A surface on which lysines and arginines lie beside exposed hydrophobic groups poses a mixed chemical problem: a binder has to cover the nonpolar parts without stranding charges or backbone polar groups away from water. The site studied here, on the ribonuclease P protein component from Comamonadaceae, was of this kind.

The target sequence was: MQARRLKTREQFQVVLACPPFARTEHFVMHRMVLEASGTQAVSQAPFASEGPWIGAMVPKRWARRAVTRNLIKRQIYSLAEQHAPALPAHAYLVRLRSTFDRLQFTSPASDVLRDAVRGEIEQLFSKVLRPAKGAA

The starting minibinder, 77 residues long, was: QEYSEEEFEDASWRYMQRRIMAYMRANGLAAKEGDEEDEDGGMPFMDDPGLQALQDFYMSPAFRAYFRRNLLPEILQ

Computed backbone of the complex, before any changes:
Amino acid sequence: MQARRLKTREQFQVVLACPPFARTEHFVMHRMVLEASGTQAVSQAPFASEGPWIGAMVPKRWARRAVTRNLIKRQIYSLAEQHAPALPAHAYLVRLRSTFDRLQFTSPASDVLRDAVRGEIEQLFSKVLRPAKGAA
Amino acid sequence: QEYSEEEFEDASWRYMQRRIMAYMRANGLAAKEGDEEDEDGGMPFMDDPGLQALQDFYMSPAFRAYFRRNLLPEILQ
């Protein structure tokens, strides 16, 4: 099963409106549960087909350089594709929520930054694959 | 009246989503229907501190207890 990408602003908004599902230091994942009855009648606006649907939001406010934003988006989508066969068929949104410290990450794109980003995104997907349901 | 955890979870996050979408509309943060997201997801709704505070509130144990006791019976009635 191949992951679909969020495309419209409405798609991003409805998933963002769902409560945060998982967080790391720099990222938040939101999840919108889609009805999964196994019939063709389970499409939910604004989603015309079953998921999984994956979106990435990397605001310029938190990553001013385009090379940084593209590095982050590539990690999100690469890991989403890697995990897609095991992802529950819902809609997911990963968004950057803070700036990587320029004193620690002096280059706008580097192996050190990529590894840090990848590690955090992997943590987010691990929570989806091992649900933390009932965290009372 | 007893509710399953599945009924509670489904109702609660749908309620939260509806309330947050209403907040976005009331504050000029809602996207128009059919608008396509570009790679610049720097829309006002992404960084709104009120949005983050509401998400934290709806996830709080206090609100979840209130929802279970007061709102869920009305929703499932």

Each round made one swap in the working design, meaning the best binder so far, and compared the variant with it. All structures and outcomes were computed, and none was checked by experiment.

Round 1 made the swap D40L in the binder's long loop, where the aspartate formed a salt bridge with target K60. The variant was predicted to bind worse and was set aside. It could not be placed reliably on the target, but leucine cannot pair with lysine and was probably a poor match for this basic patch.

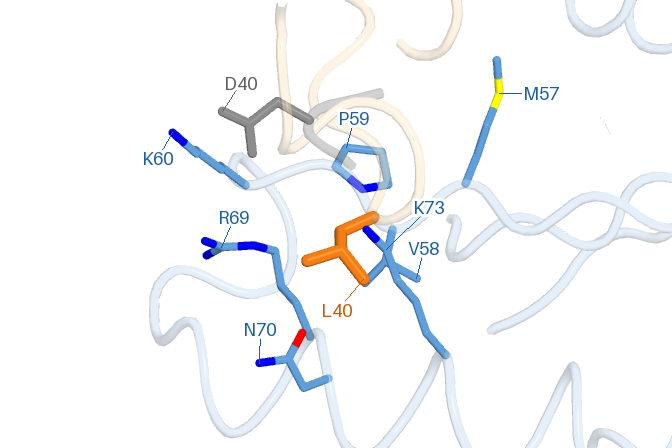
D40L overlaid on the earlier pose, with the old side chain in gray, the new one in orange, and target residues including K60, R69 and K73 in blue. The close-ups each come from a single predicted structure, whose polar contacts are dashed; the discussion ignores those that don't recur across predictions.

In round 2, R14Q replaced an arginine of the binder's first helix that made a salt bridge with target E35. This swap was predicted to be very harmful. No dependable structure emerged, though the likely cost was the ion pair, since glutamine can hydrogen bond but carries no charge.

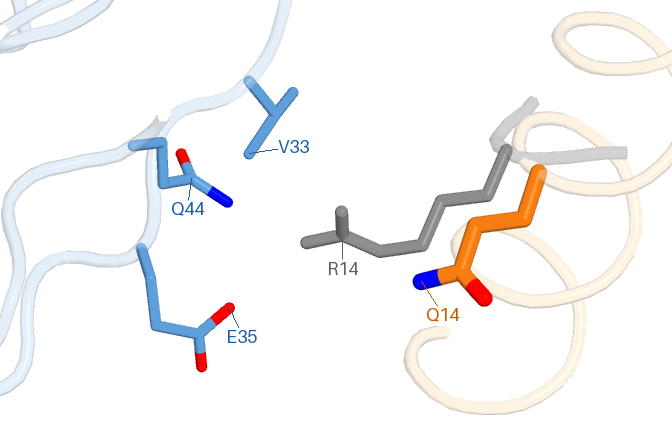
R14Q overlaid on the earlier pose, beside target V33, E35 and Q44.

Round 3 tested M43F at a loop methionine that rested against target R9. Predicted binding was about the same, so methionine stayed. The phenylalanine touched target T8, R9 and F12, and contacts shifted elsewhere: binder A31 reached target E10, for example, while binder E37 left target F12 and binder E39 lost a backbone hydrogen bond to target K73. The gains and losses may have cancelled.

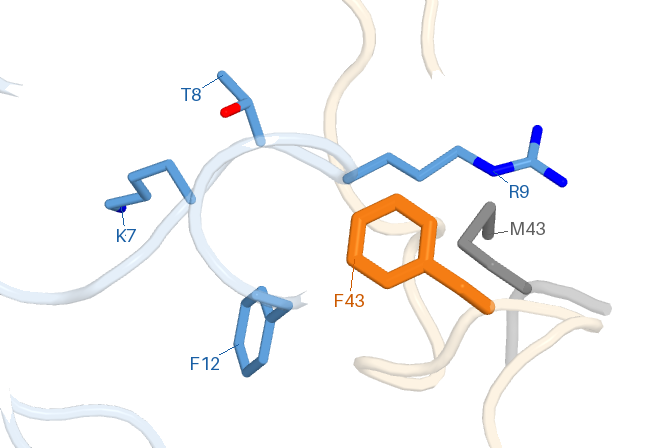
M43F near target K7, T8, R9 and F12, with the old binder overlaid on the new pose.

M16R, in round 4, altered a first-helix methionine that lay against target P19. The variant was predicted to bind worse, and its placement was uncertain. A proline ring offers a small nonpolar surface with nothing to compensate a charge, which plausibly made arginine unsuitable.

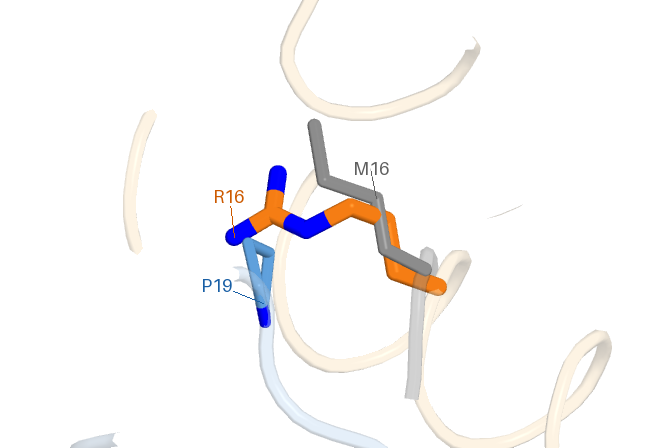
M16R overlaid on the earlier pose, next to target P19.

Round 5 introduced M46D in the loop, where methionine contacted target M57 and P59. The swap was predicted to be harmless, but offered no advantage and was not kept. Aspartate still touched target M57, though not P59, and binder P44 gained a contact with target R9. A large hydrophobic side chain was apparently dispensable here.

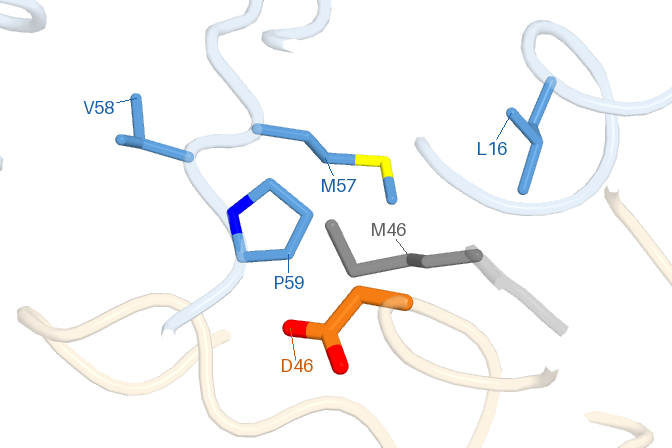
M46D with target L16, M57, V58 and P59.

In round 6, Q55G removed a side chain of the binder's second helix that hydrogen bonded to the backbone of target L16 and leaned on target P20. The variant was predicted to bind far worse and yielded no trustworthy complex. Glycine can supply neither side-chain interaction and also tends to destabilize helices, so either effect could have contributed.

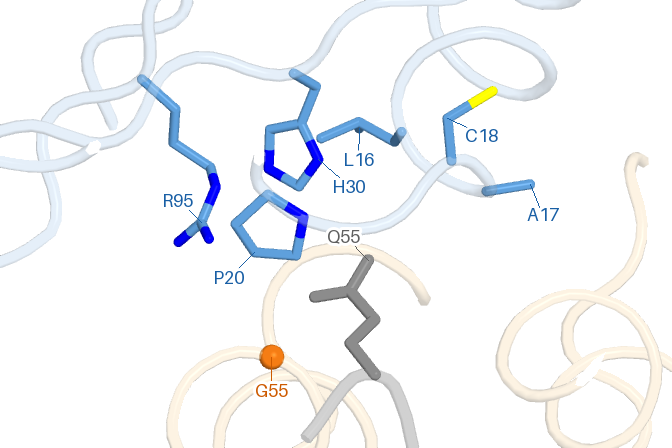
Q55G among target residues including L16, A17 and P20.

Round 7 shortened a loop side chain with E37D. The glutamate had touched target F12, and its backbone had hydrogen bonded to that of target K7. The change was predicted to be neutral and was not adopted. Aspartate lay against target R9 instead, while binder E39 gained a hydrogen bond to target Y77 and binder D40 a salt bridge to target K73. These may have offset the losses, which included the backbone bond between binder D35 and target R9.

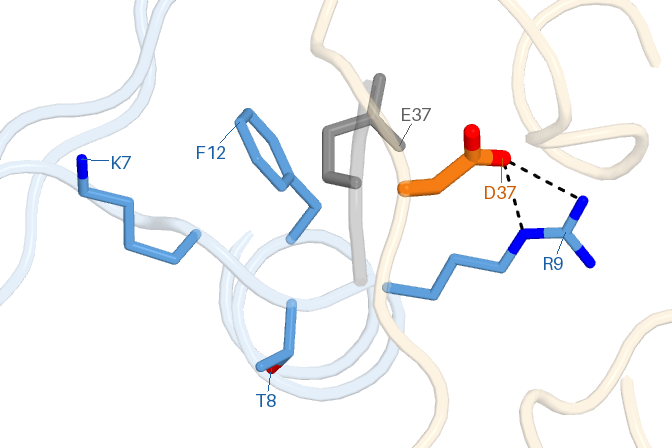
E37D alongside target K7, T8, R9 and F12.

The swap in round 8 was Q52I, at a second-helix glutamine that only grazed target R95. It was predicted to be harmful, and the variant had no reliable placement. So slight an original contact did not explain the result.

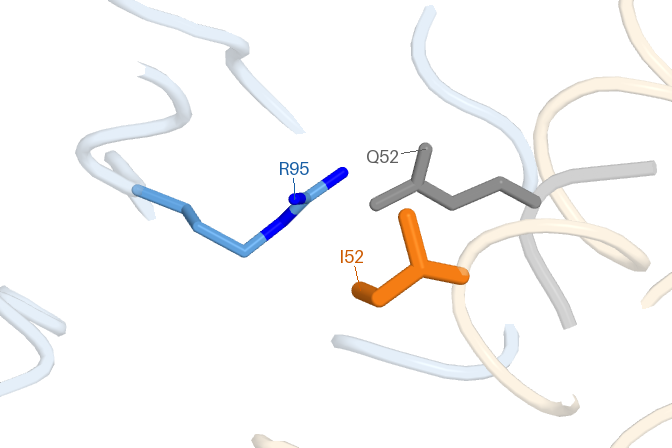
Q52I and target R95.

Round 9 tried M24I in the first helix, where methionine covered target Q13 and A17. The isoleucine variant was predicted to bind worse, with no well-defined complex. Since both residues are hydrophobic, shape was the likelier cause: isoleucine branches near the backbone and lacks the flexible reach of methionine.

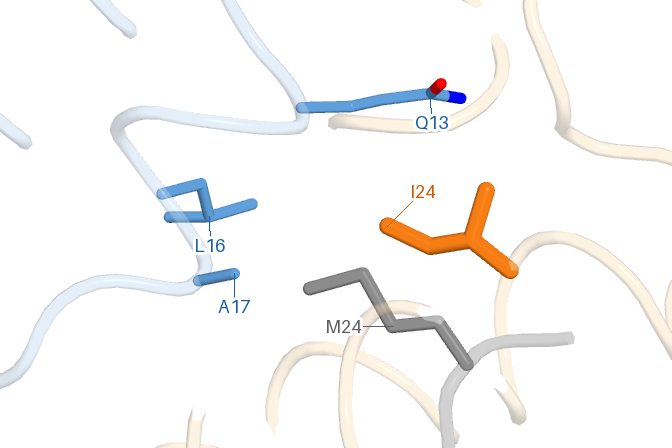
M24I facing target Q13, L16 and A17.

In round 10, D35E lengthened a binder loop residue that lay against target R9 and shared a backbone-to-backbone hydrogen bond with it. The variant was predicted to bind better and became the working design. Glutamate kept both interactions and added a salt bridge to the same arginine, while binder A31 gained contact with target E10. The extra methylene probably brought the carboxylate within reach of the positive charge.

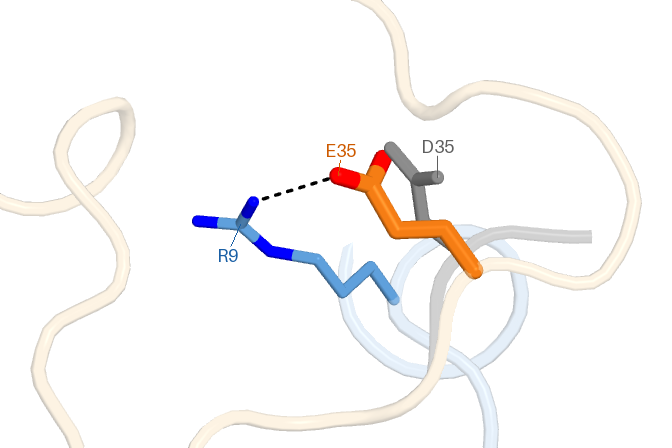
D35E beside target R9.

Round 11 made the swap M16Q at a methionine that now touched target C18 as well as P19. This was predicted to be very harmful, and no credible pose was obtained. Glutamine is close to methionine in size, so this result, like that for arginine, suggested that the position needed a nonpolar side chain.

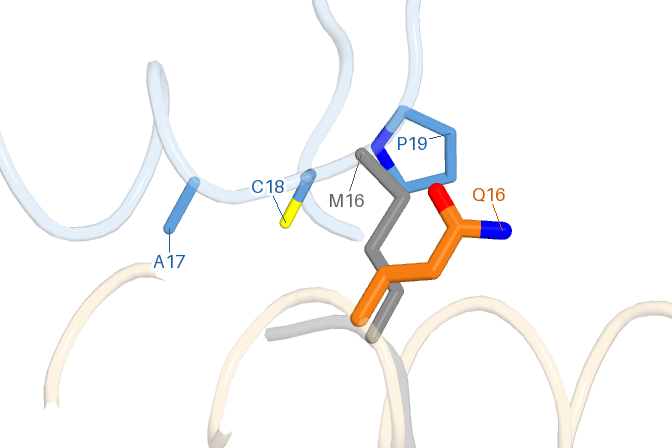
M16Q with target A17, C18 and P19.

Round 12 applied M43F to the design carrying D35E, in which the methionine contacted target R9, F12 and M57. The variant was predicted to bind far worse and was discarded. Without a dependable structure the cause remained unclear, although this arrangement of the loop may have accommodated a flexible chain more easily than a rigid ring.

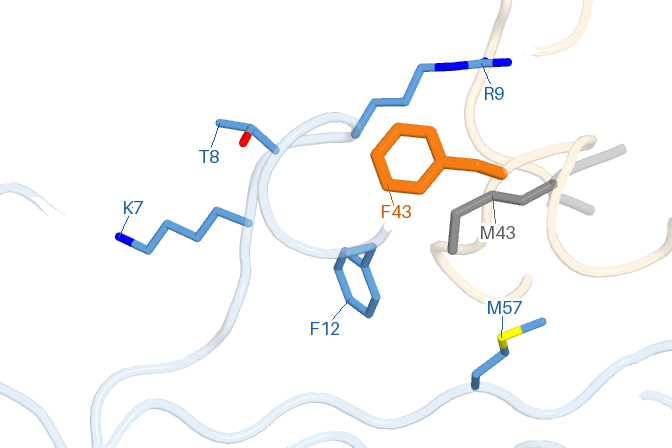
M43F amid target K7, T8, R9, F12 and M57.

E36M, in round 13, replaced a loop glutamate that made only glancing contact with target K7, T8 and R9. The swap was predicted to be helpful and joined D35E in the working design. Methionine settled against target K7 and made a backbone hydrogen bond to target R9. Binder D40 gained a salt bridge with target R69, while binder E35 lost its own with target R9. The hydrocarbon stem of lysine may have offered methionine a better contact than its charge had offered glutamate.

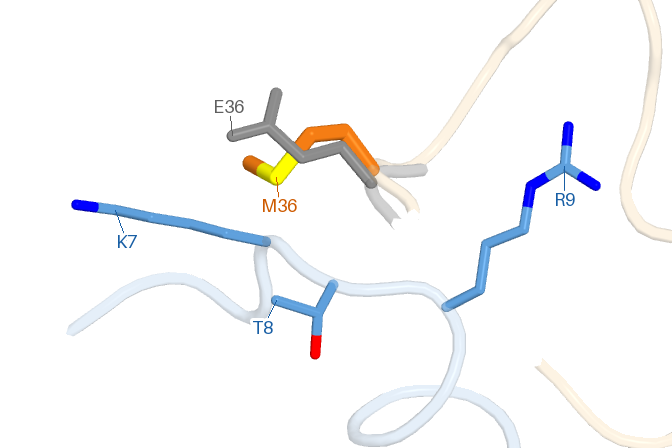
E36M next to target K7, T8 and R9.

Round 14 tested A31H at a loop alanine that sat against target R9 and E10 and hydrogen bonded through its backbone to target Q13. The histidine variant was predicted to bind much worse and could not be positioned with confidence. An imidazole ring was probably too bulky for a space occupied by a methyl group.

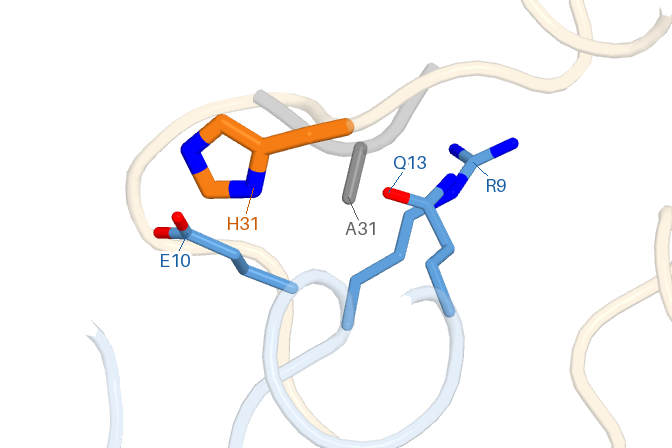
A31H with target R9, E10 and Q13.

In round 15, D47W changed a loop aspartate that, in the working design, merely brushed target P59 and R61. The swap was predicted to be strongly harmful and left no reliable pose. The sparse contacts gave no clear explanation, though exposing a large indole or disturbing the loop's shape were both possibilities.

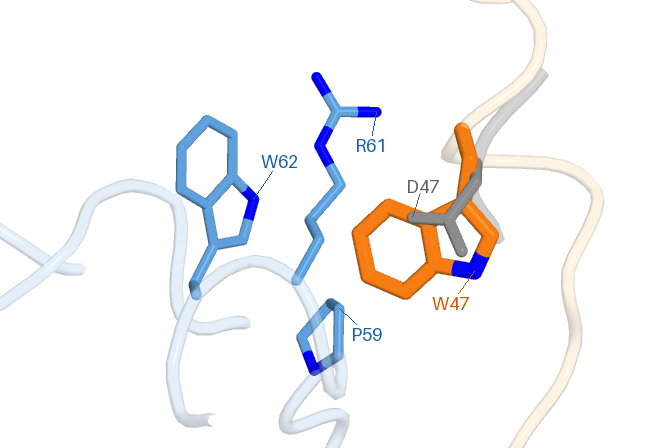
D47W overlaid on the earlier pose, near target P59, R61 and W62.

Round 16 placed M43F in the D35E/E36M background, where the methionine touched target R9 and F12. Here the variant was predicted to bind better, and the swap was carried forward. The ring lay against target F12 and M57, binder E35 regained its salt bridge to target R9, and binder E37 and E39 gained contacts with target R9 and F12, respectively. The losses included both polar links gained in round 13. An aromatic ring plausibly suited this hydrophobic patch, but given rounds 3 and 12, only when the surrounding loop could seat it.

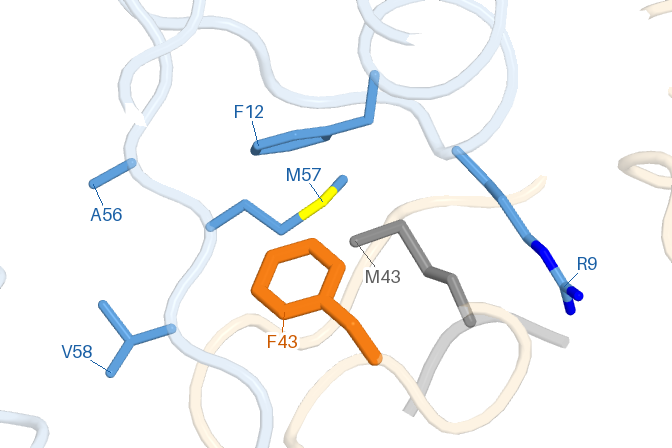
M43F with target R9, F12, A56, M57 and V58.

Round 17 introduced M16I at the first-helix contact with target P19. It was predicted to be harmless but no improvement, so methionine was retained. Isoleucine made the same contact with the proline. Together with the arginine and glutamine variants, this implied that hydrophobic character mattered more here than exact shape.

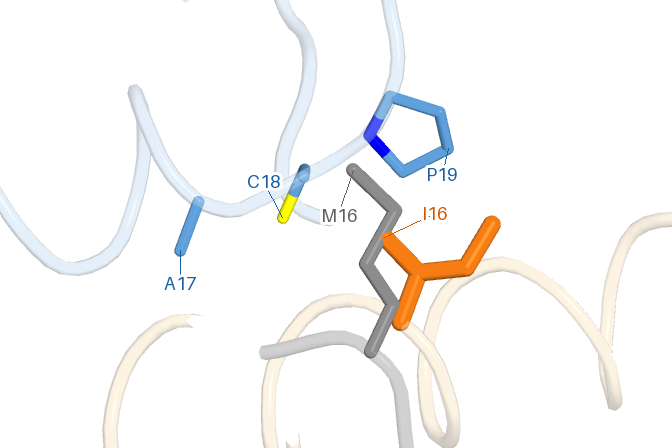
M16I beside target A17, C18 and P19.

In round 18, E35D shortened the binder glutamate that engaged target R9 through packing, a backbone hydrogen bond and a salt bridge. The variant was predicted to bind far worse, and glutamate stayed. Aspartate made no persistent target contact, binder E37 lost its packing against target R9, and binder E39 parted from target F12 and K73. Because aspartate had touched R9 in the starting design, the altered loop seemed to have become more dependent on the longer side chain.

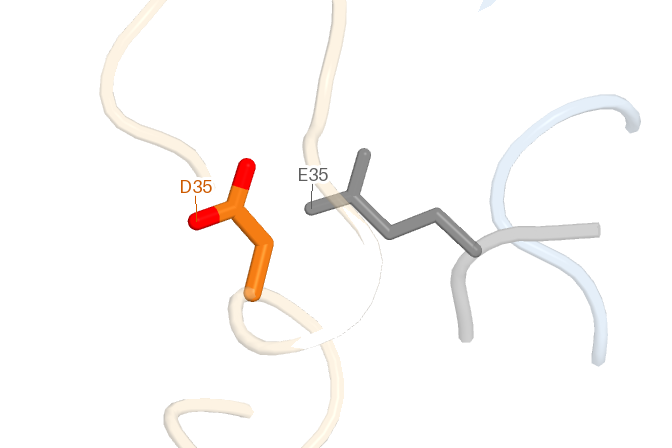
E35D with the old binder overlaid on the new pose and no target residue near enough to be drawn.

The best design overall was the D35E/E36M/M43F variant from round 16, which was predicted to bind far better than the start and had a confidently modelled interface.

Its sequence was: QEYSEEEFEDASWRYMQRRIMAYMRANGLAAKEGEMEDEDGGFPFMDDPGLQALQDFYMSPAFRAYFRRNLLPEILQ

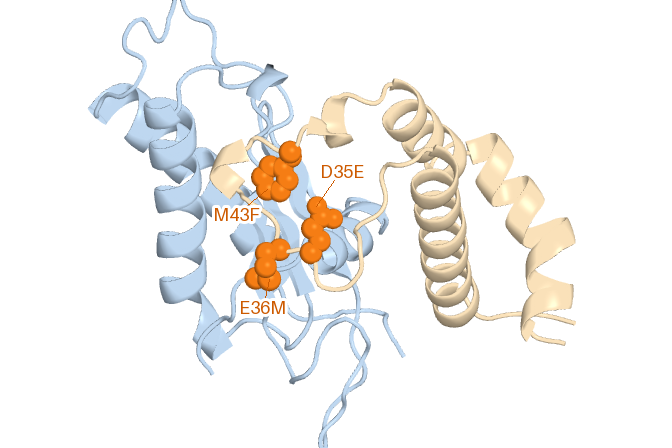
The whole final complex, with the target in pale blue, the binder in pale orange, and the side chains changed by D35E/E36M/M43F as orange spheres.

Taken together, the predictions favored a binder whose helices combined nonpolar packing with well-placed polar groups. Binder W13, M16, Q17, I20, M21 and M24 covered the target surface from Q13 to P19. Position 16 accepted methionine or isoleucine, but neither polar replacement, whereas position 24 preferred methionine to isoleucine. The models also favored arginine at binder position 14, opposite target E35, and glutamine at 55, bonded to the backbone of target L16.

In the binder's loop, the predictions favored a small residue at 31, glutamate at 35 to reach target R9, methionine at 36 against target K7, and an acidic residue at 40 near the target's basic patch. Phenylalanine at 43 joined binder F45 and the more tolerant M46 around target M57, but was predicted to help only once both D35E and E36M were present. The changes to avoid, according to the models, were removing the charge at binder position 14 or 40, adding bulk at 31, and assuming that lightly contacting positions such as 47 and 52 were free to take hydrophobic side chains.